The target is a putative exodeoxyribonuclease 8, a protein with a PDDEXK-like domain, and the binder was a helical minibinder of 76 residues.

Target sequence: MKTVKETVWNGQQIVEPGIYAGVPIETYHHDVDLLDSFGISSSGIRQVDDRPSAYWVHSPYNPERIERDATEALNFGKAAHHLLLGESGFAQHFAVRPASIAGKPWQGNRTECKDWMADQAKAGRTVILPSQIDDIRRMRDSLAAHPIVQAGALNGRIERSMFAKFDDIWMKARPDVIPNDGGDFVDLKTAASVDDDSLSKTIFSSGYHVQGAVVRMVWRELGLPFGSFVLAFLEKSAPYEVRFFEVRAQDLDLGERQARAALQTVKECRKQGVWPGYDGFHPSVLNIDIPQWARTRTETTLAAKEAA

Starting binder: SREEILEEMKKQLKELEEEAKRRGDNSEFTRQRLTAMEILIRLAKKHLKNGDNKMADISFEAFNLFKKELEESFKQ

Predicted starting complex, target first:
């Protein structure tokens, strides 16, 4: 099998489908001029699949967009991805909050601490805590010790972006690792809980099967044979367990149907200039039912009270 | 040969999948090991194709680790 070809990005607008090295992640997500026409990532597709307004409210194409608030959880996930994948340029994108400044312990109300935070914000750096670095280090140790990782499951190229056109819409994918040969992908996810029930809910609610489907769609559109999509969940607190789950082909097929329907929705939204909510293009008043489990539980509780 | 080892691994995985079915075993422990063994067969196949015998041997060893754990669980 031939090594998958890639292009080193030259800083110019991308007009050819392909795999590109060197597209900065902020450019990948936010630069409306990166591609020669409208482009959407798997996260955007998943938002459209939920409802078009959830995508549009934060879309880089929306001049009236509302900026997302930075959260400690979001910042942790960014840092974990960067460090666990071994991406370059940590100090350009992140700063570890010092335990002390000017000879005194950190206190957020101190001028020196406020100035330090302002400097990081000015530089566009994400601030993370020393304890978060310690957690990521332990997660890295657990990941590296896993027999599947030792057998080369994460072998490949990082910091790569893939672009392919579906009709007149670019689809973008940035898998954690581009395999050196074949089409077997492993994607790292941090998780607070790694038990089966929590992960099953997370996979569906986060649309990770749709993410895998978008990766497969773009990969195949580039003329490359797809193999598999595997999720590696890394517990972000002790005992830092690592668990591997392969998304079944039938679930990737479902995700592809969702992604293709979402692409059609994107086409219609762009044509009309309207990105509707859950009620769609023709809002109305709808009936709603109490879930059966809630009705049953309530009836049981009432029966007990009424018998007393 | 390493190719013979790979074919034996495929046979062993199929046998353990069938044993799990016979037992009605849908536990997390069993599913995880069967999936891990399948992934390791794919990795071993890639390593052999690429002539990386060291990594192929690592994949065989990892496969046998999960196989042994699953076989021990079936004895209980």
């Amino acid at each position: 099998m031939k090594t998958v070809k890639e292009t080193v990005w030259n800083g110019q607008q991308i007009v050819e489908p392909g795999i590109y090295a060197g597209v900065p992640i902020e450019t990948y997500h936010h630069d409306v001029d990166l591609l020669d026409s409208f482009g959407i990532s798997s996260s955007g597709i998943r938002q459209v699949d939920d409802r078009p307004s959830a995508y549009w409210v934060h879309s880089p194409y929306n001049p009236e967009r509302i900026e997302r608030d930075a959260t400690e959880a979001l910042n942790f996930g960014k840092a974990a991805h960067h460090l666990l994948l071994g991406e370059s340029g940590f100090a350009q994108h992140f700063a570890v909050r010092p335990a002390s400044i000017a000879g005194k312990p950190w206190q957020g109300n101190r001028t020196e601490c406020k100035d330090w935070m302002a400097d990081q914000a000015k530089a566009g750096r994400t601030v993370i805590l020393p304890s978060q670095i310690d957690d990521i280090r332990r997660m890295r140790d657990s990941l590296a010790a896993h027999p599947i990782v030792q057998a080369g499951a994460l072998n490949g190229r990082i910091e790569r972006s893939m672009f392919a056109k579906f009709d007149d819409i670019w689809m973008k994918a940035r898998p954690d690792v581009i395999p050196n040969d074949g089409g077997d992908f492993v994607d790292l996810k941090t998780a607070a809980s790694v038990d089966d029930d929590s992960l099953s809910k997370t996979i569906f609610s986060s649309g990770y099967h749709v993410q895998g489907a978008v990766v497969r769609m773009v990969w195949r559109e580039l003329g490359l044979p797809f193999g598999s999509f595997v999720l590696a969940f890394l517990e972000k607190s002790a005992p830092y367990e690592v668990r591997f789950f392969e998304v079944r082909a039938q679930d990737l097929d479902l995700g592809e149907r969702q992604a293709r329907a979402a692409l059609q929705t994107v086409k219609e939204c762009r044509k009309q200039g309207v990105w509707p909510g859950y009620d769609g293009f023709h809002p109305s008043v709808l009936n709603i039912d109490i879930p059966q489990w809630a009705r049953t539980r309530t009836e049981t509780t009432l029966a007990a009270k009424e018998a007393a | 040969s390493r190719e013979e080892i790979l074919e034996e691994m495929k046979k062993q995985l199929k046998e353990l999948e069938e044993e799990a079915k016979r037992r009605g075993d849908n536990s997390e422990f069993t599913r995880q090991r069967l999936t891990a063994m399948e992934i390791l067969i794919r990795l071993a196949k890639k390593h052999l194709k690429n002539g990386d015998n060291k990594m192929a041997d690592i994949s065989f060893e990892a496969f046998n680790l999960f196989k042994k754990e699953l076989e021990e669980s079936f004895k209980q």

The site on the target combines a nonpolar helical patch (Pro147, Ile148, Ala151), nearby strand residues (Val230, Arg243, Phe245) and several acidic side chains (Asp181, Asp184, Asp196, Glu246). The binder's second and third helices lay against it. All structures here were computer models, and every effect on binding was predicted from them rather than measured. Each step made substitutions in the binder and was compared with the running best.

## Step 1: Ser59Ala + Phe66Tyr

In the third helix, Ser59 grazed target Ala151 and Phe66 rested on target Pro147. The pair was expected to enhance affinity and became the running best. Ala59 and Tyr66 kept the same partners, so the contacts did not explain the gain, though alanine generally stabilizes helices better than serine.

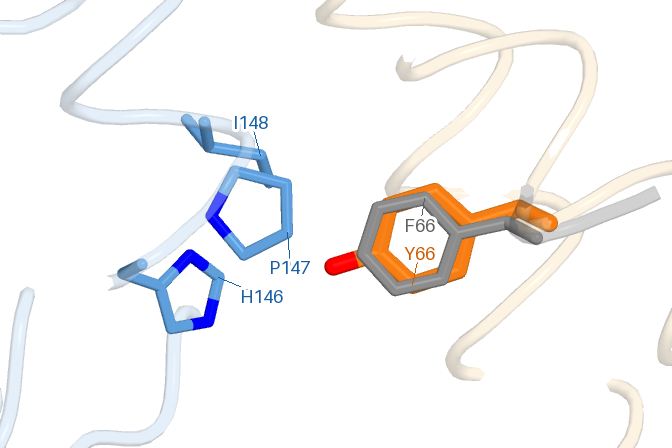
Phe66Tyr beside target His146, Pro147 and Ile148, with the old side chain gray, the new one orange and target residues blue. Only one of the repeated predictions is pictured each time, with dashes for its possible hydrogen bonds; the text goes by what most predictions agree on, which may be fewer bonds.

## Step 2: Leu65Thr + Tyr66His

Leu65 brushed target Pro147, while Tyr66 lay against it. Replacing both was expected to reduce affinity sharply, and the binder could not be placed reliably. Smaller, more polar side chains may have covered the proline poorly.

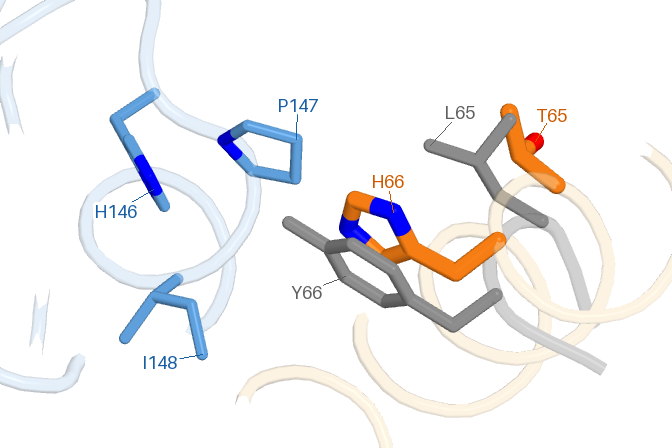
Leu65Thr and Tyr66His near target His146, Pro147 and Ile148.

## Step 3: Leu40Met + Leu43Met + Lys46Arg + Leu65Tyr

Leu40 contacted target Ile148, Leu43 sat on Ala151 and Ala153, Lys46 formed a salt bridge with Asp184, and Leu65 skimmed Pro147. A large drop in affinity was predicted, with no dependable binding geometry. Reshaping three leucines at once may have spoiled the nonpolar fit.

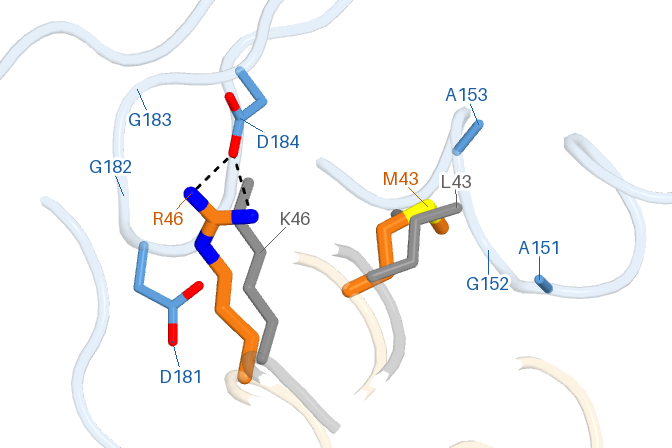
Leu43Met and Lys46Arg with target Ala151, Ala153, Asp181 and Asp184.

## Step 4: Lys46His + Tyr66Lys

Lys46 paired with target Asp184, and Tyr66 covered target Pro147. This variant was expected to reduce affinity greatly, and its placement was uncertain. Trading an aromatic ring for a charge beside the proline was one plausible cause.

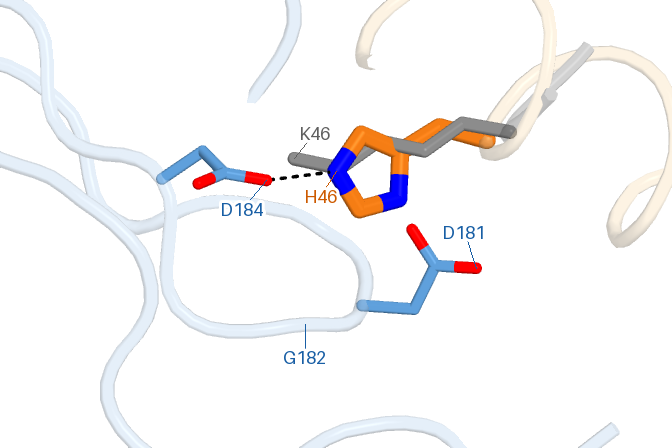
Lys46His near target Asp181, Gly182 and Asp184.

## Step 5: Glu28Asn + Gln32Lys + Ile58Phe + Ala59Leu

Glu28 bridged to target Arg243 but also lay close to the like-charged Asp196. Gln32 lightly touched both, plus Phe245. Ile58 leaned on target Gln150 and Ala151, and Ala59 grazed Ala151. Predicted affinity fell steeply, and no trustworthy complex emerged. The larger residues at 58 and 59 may have crowded the target helix.

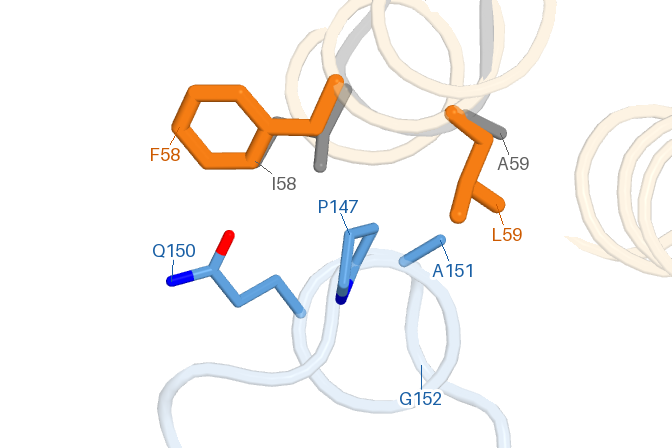
Ile58Phe and Ala59Leu, superimposed on the running best's pose, near target Pro147, Gln150 and Ala151.

## Step 6: Gln32Asn + Arg42Tyr + Lys46Arg + Asn50Gln

Gln32 sat loosely by target Asp196, Arg243 and Phe245. Arg42 formed salt bridges with target Asp184 and Glu246, Lys46 shared Asp184, and Asn50 hydrogen-bonded to Asp181. Together the substitutions were expected to reduce affinity severely, leaving the docking unresolved. Tyrosine could not supply arginine's charge, which may have mattered between two carboxylates.

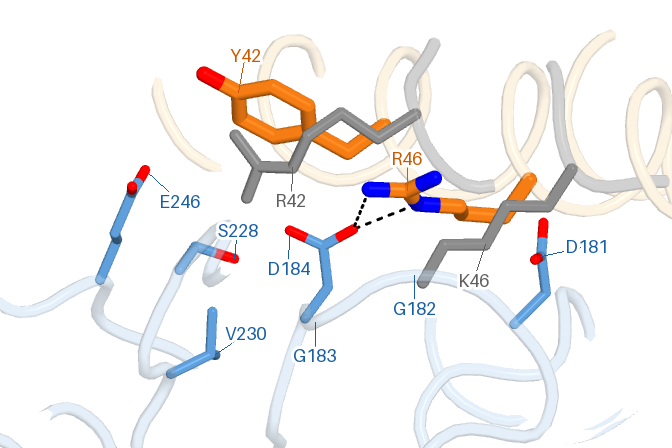
Arg42Tyr and Lys46Arg with target Asp181, Asp184, Ser228 and Glu246.

## Step 7: Glu28Lys + Ala36Gln + Arg42Glu + Met55Arg

Glu28 lay by target Asp196 and Arg243, Ala36 brushed Ile148, Arg42 bridged Asp184 and Glu246, and Met55 rested on Ala151. The prediction was for much weaker binding, without a reliable arrangement. Glu42 would have faced two like charges, and Arg55 would have brought a charge to a nonpolar contact.

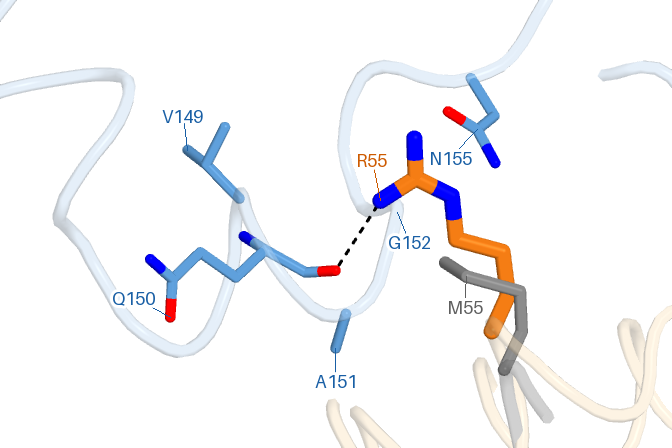
Met55Arg near target Gln150, Ala151 and Asn155.

## Step 8: Gln32Pro + Ile39Phe + Ile58Tyr + Ala59Phe

Gln32 skimmed target Asp196, Arg243 and Phe245, and Ile39 contacted Ile148. Ile58 met target Gln150 and Ala151, with Ala59 just reaching the latter. These changes were expected to reduce affinity heavily, and the model found no convincing fit. Proline may have distorted the second helix, or the three new rings may have lacked room.

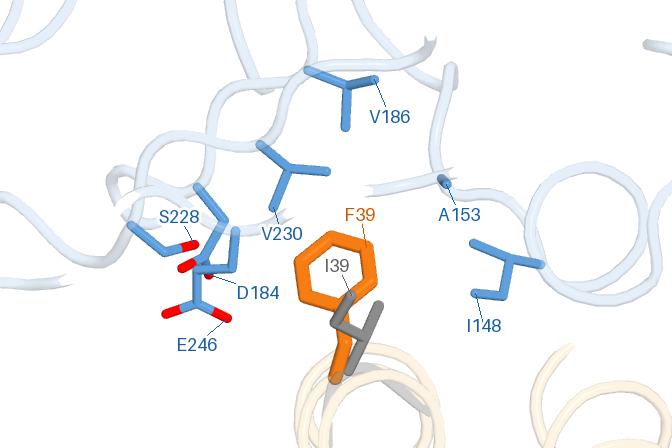
Ile39Phe, superimposed on the running best's pose, near target Ile148, Ala153 and Val230.

## Step 9: Glu28Tyr + Leu40Ile + Arg42Tyr + Tyr66Lys

Glu28 adjoined target Asp196 and Arg243, Leu40 touched Ile148, Arg42 paired with Asp184 and Glu246, and Tyr66 lay on Pro147. Affinity was expected to stay about the same, so the running best was retained.

The binder, however, had docked differently. Tyr28 now met target Leu143, Ala144, Val149 and Leu154, with a backbone hydrogen bond to Asn155. Tyr42 contacted target Phe90, Ala91 and Val96 and hydrogen-bonded to the Val96 backbone. Ile40 and Lys66 had no consistent partners. The tyrosines had apparently found other nonpolar surfaces, so the tie did not show that the original site tolerated these substitutions.

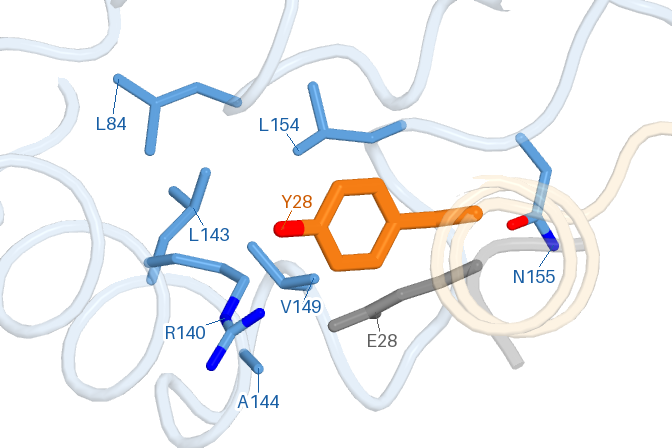
Glu28Tyr, with the two binders overlaid, near target Leu143, Ala144, Val149, Leu154 and Asn155.

## Step 10: His47Leu + Lys49Ile + Asn50Arg + Tyr66Met

His47 hydrogen-bonded to the backbone of target Ala151, Lys49 touched target Met1, Asn50 bonded to Asp181, and Tyr66 covered Pro147. A major loss of affinity was expected, and the binder's position was unclear. Leucine's side chain cannot hydrogen-bond and methionine has no ring, either of which could have contributed.

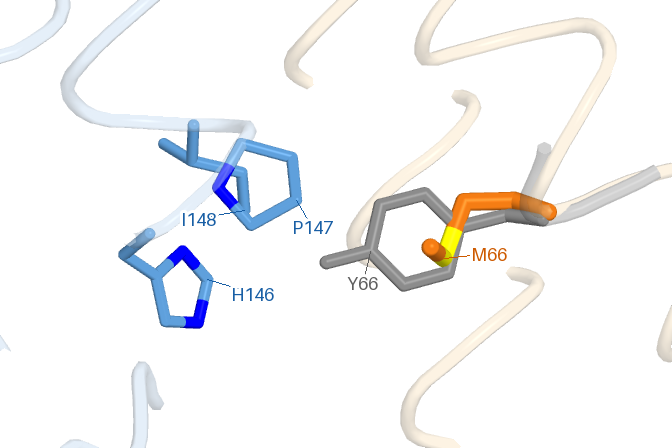
Tyr66Met, superimposed on the running best's pose, near target His146, Pro147 and Ile148.

## Step 11: Glu28Pro + Tyr66Leu

Glu28 contacted target Asp196 and Arg243, and Tyr66 sat on Pro147. The pair was expected to reduce affinity. Pro28 only grazed the former partners, and Leu66 made no lasting contact. Elsewhere, Arg42 lost its salt bridge to target Asp184, Lys49 left Met1 and Ile58 left Gln150, suggesting a general loosening.

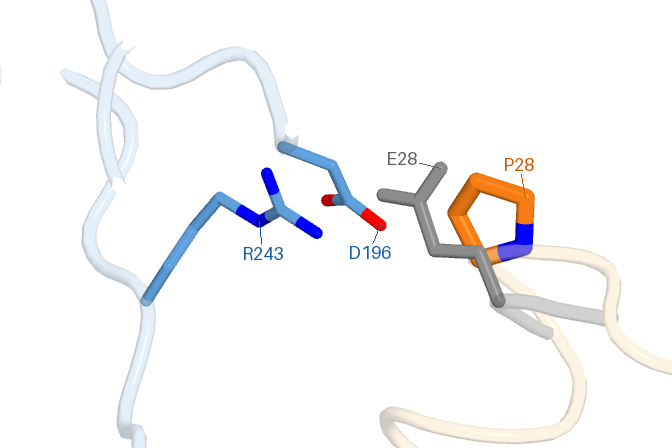
Glu28Pro beside target Asp196 and Arg243.

## Step 12: Lys46Arg + Tyr66Glu

Lys46 was salt-bridged to target Asp184, and Tyr66 leaned on Pro147. Modelled affinity dropped sharply, with no credible placement. Arginine preserved the charge at 46, so glutamate beside the nonpolar patch seemed the likelier cause, although every Arg46 variant had also fared badly.

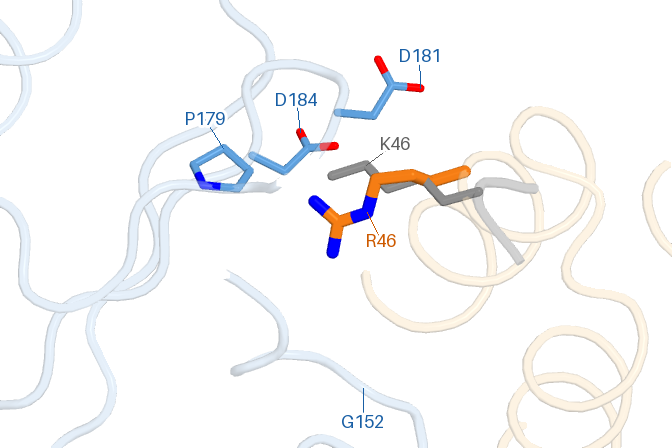
Lys46Arg near target Gly152, Pro179, Asp181 and Asp184.

## Step 13: Leu43Met + Ala59Met

Leu43 lay on target Ala151 and Ala153, and Ala59 brushed Ala151. Two methionines here were expected to reduce affinity greatly, and the complex was poorly defined. As in steps 5 and 8, position 59 had grown, hinting at little spare room, though Met43 could also have been responsible.

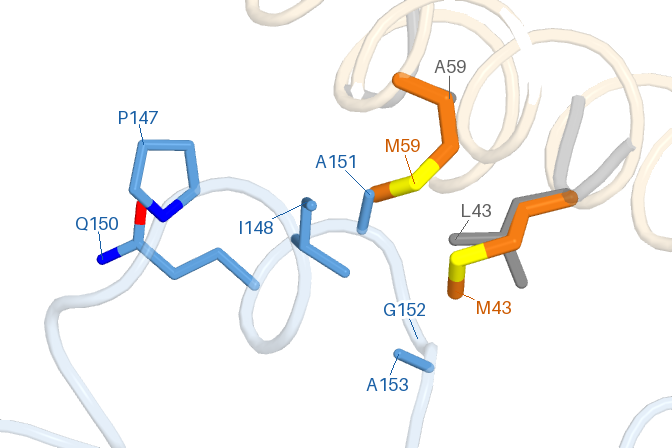
Leu43Met and Ala59Met, superimposed on the running best's pose, around target Ile148, Ala151 and Ala153.

## Step 14: Arg31Gln + Arg42Gln

Arg31 only just reached target Asp196, whereas Arg42 bridged Asp184 and Glu246. Neutralizing both brought a large predicted reduction in affinity and no reliable docking. Arg42, with its stronger contacts, was probably the greater loss.

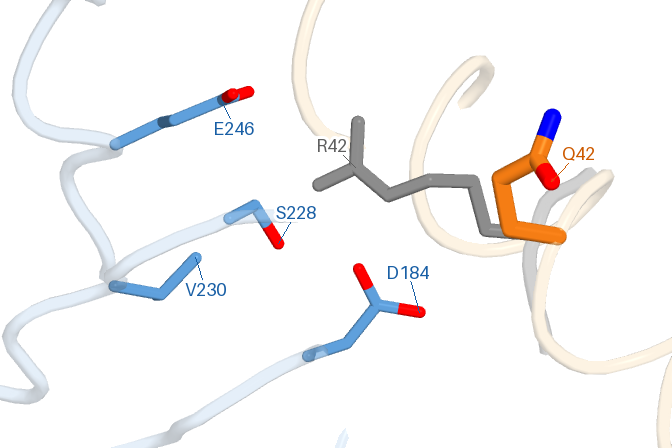
Arg42Gln among target Asp184, Ser228, Val230 and Glu246.

## Step 15: Arg31Lys + Gln32His + Lys46Ser + Asn50Arg

Arg31 grazed target Asp196, and Gln32 brushed Asp196, Arg243 and Phe245. Lys46 paired with target Asp184, and Asn50 hydrogen-bonded to Asp181. The combination was expected to enhance affinity greatly and became the running best.

His32 hydrogen-bonded to target Asp196 and Arg243 and lay against Phe245, while Arg50 spread over Asn180 and Asp181. Lys31 had no steady partner, and Ser46 merely skimmed Asp181. Arg42 now rested on target Asp184 without that salt bridge, and Ile39 lost contact with Ile148.

Histidine's ring can donate and accept hydrogen bonds while offering a flat face, which plausibly suited this mixed spot. No substitution was isolated, but the Lys46 salt bridge appeared dispensable, and Arg50 was evidently acceptable here despite step 10.

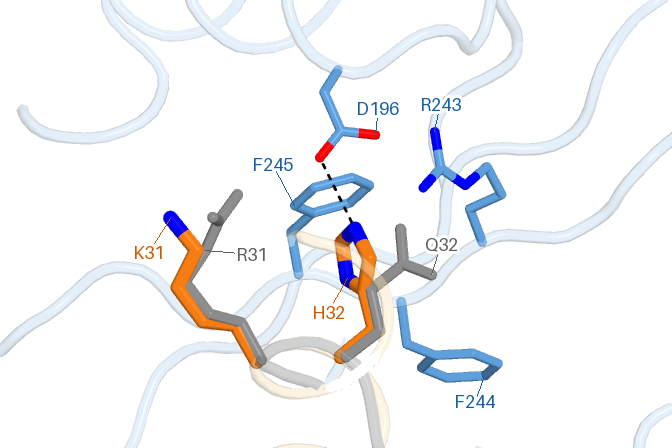
Arg31Lys and Gln32His near target Asp196, Arg243 and Phe245.

## Step 16: Glu3Gln + Glu28Asn + Lys45Arg + Lys49Arg

Glu3, in the first helix, and Lys45 had no regular target contacts. Glu28 pressed against the like-charged target Asp196, and Lys49 now formed a salt bridge with Asp181. This set was expected to enhance affinity and was carried forward.

Asn28 hydrogen-bonded to target Asp196, Arg45 gained a salt bridge with Asp184, Arg49 kept the one with Asp181, and Gln3 stayed off the interface. Relieved repulsion and the added ion pair probably both helped. Asn28 had also appeared in step 5, a reminder that a poor combination can hide an acceptable substitution.

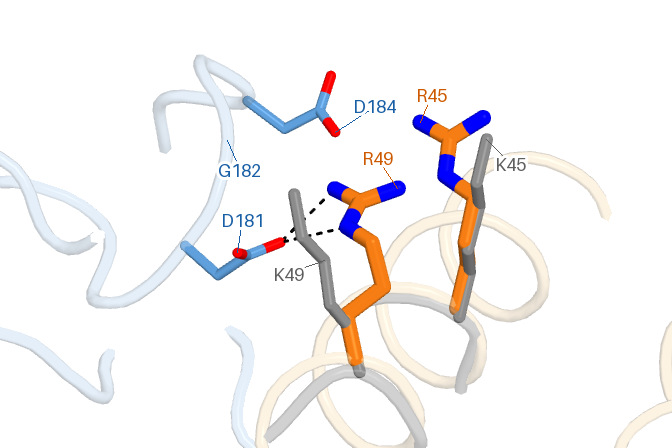
Lys45Arg and Lys49Arg with target Asp181, Gly182 and Asp184.

## What the predictions favor

The overall best design combined steps 1, 15 and 16. Its interface was modelled with confidence, and its predicted affinity was far above that of the starting binder.

Final binder: SRQEILEEMKKQLKELEEEAKRRGDNSNFTKHRLTAMEILIRLARSHLRRGDNKMADIAFEAFNLYKKELEESFKQ

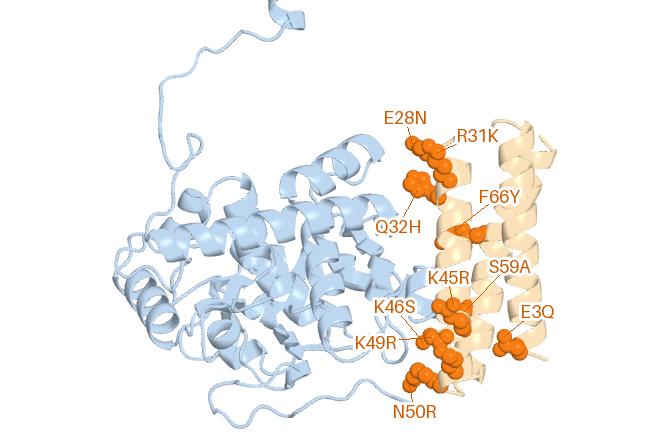
The final complex, with the target pale blue, the binder pale orange and side chains that differ from the start as orange spheres.

Around the target's nonpolar patch, the predictions favored keeping the binder's aliphatic side chains: Leu40 on Ile148, Leu43, Met55 and Ile58 on Ala151, Ala62 on Pro147, and Ile39 on nearby Val230. They also favored a small residue at 59 and tyrosine at 66, which finally rested on target Ile148. His47 kept its hydrogen bond to the target's Ala151 backbone.

The target's acidic residues were best met by binder arginines: Arg42 at Glu246, with a hydrogen bond to Ser228, Arg45 at Asp184, and Arg49 and Arg50 at Asp181. Serine sufficed at 46. Beside target Asp196 and Arg243, the models preferred the neutral hydrogen-bonding residues Asn28 and His32.

The predictions argued against extra bulk at 58 and 59, methionine at 43, arginine at 46, loss of the charge at 42 or the tyrosine at 66, and proline in the second helix. Since substitutions were always tested in groups, each of these preferences remained an inference.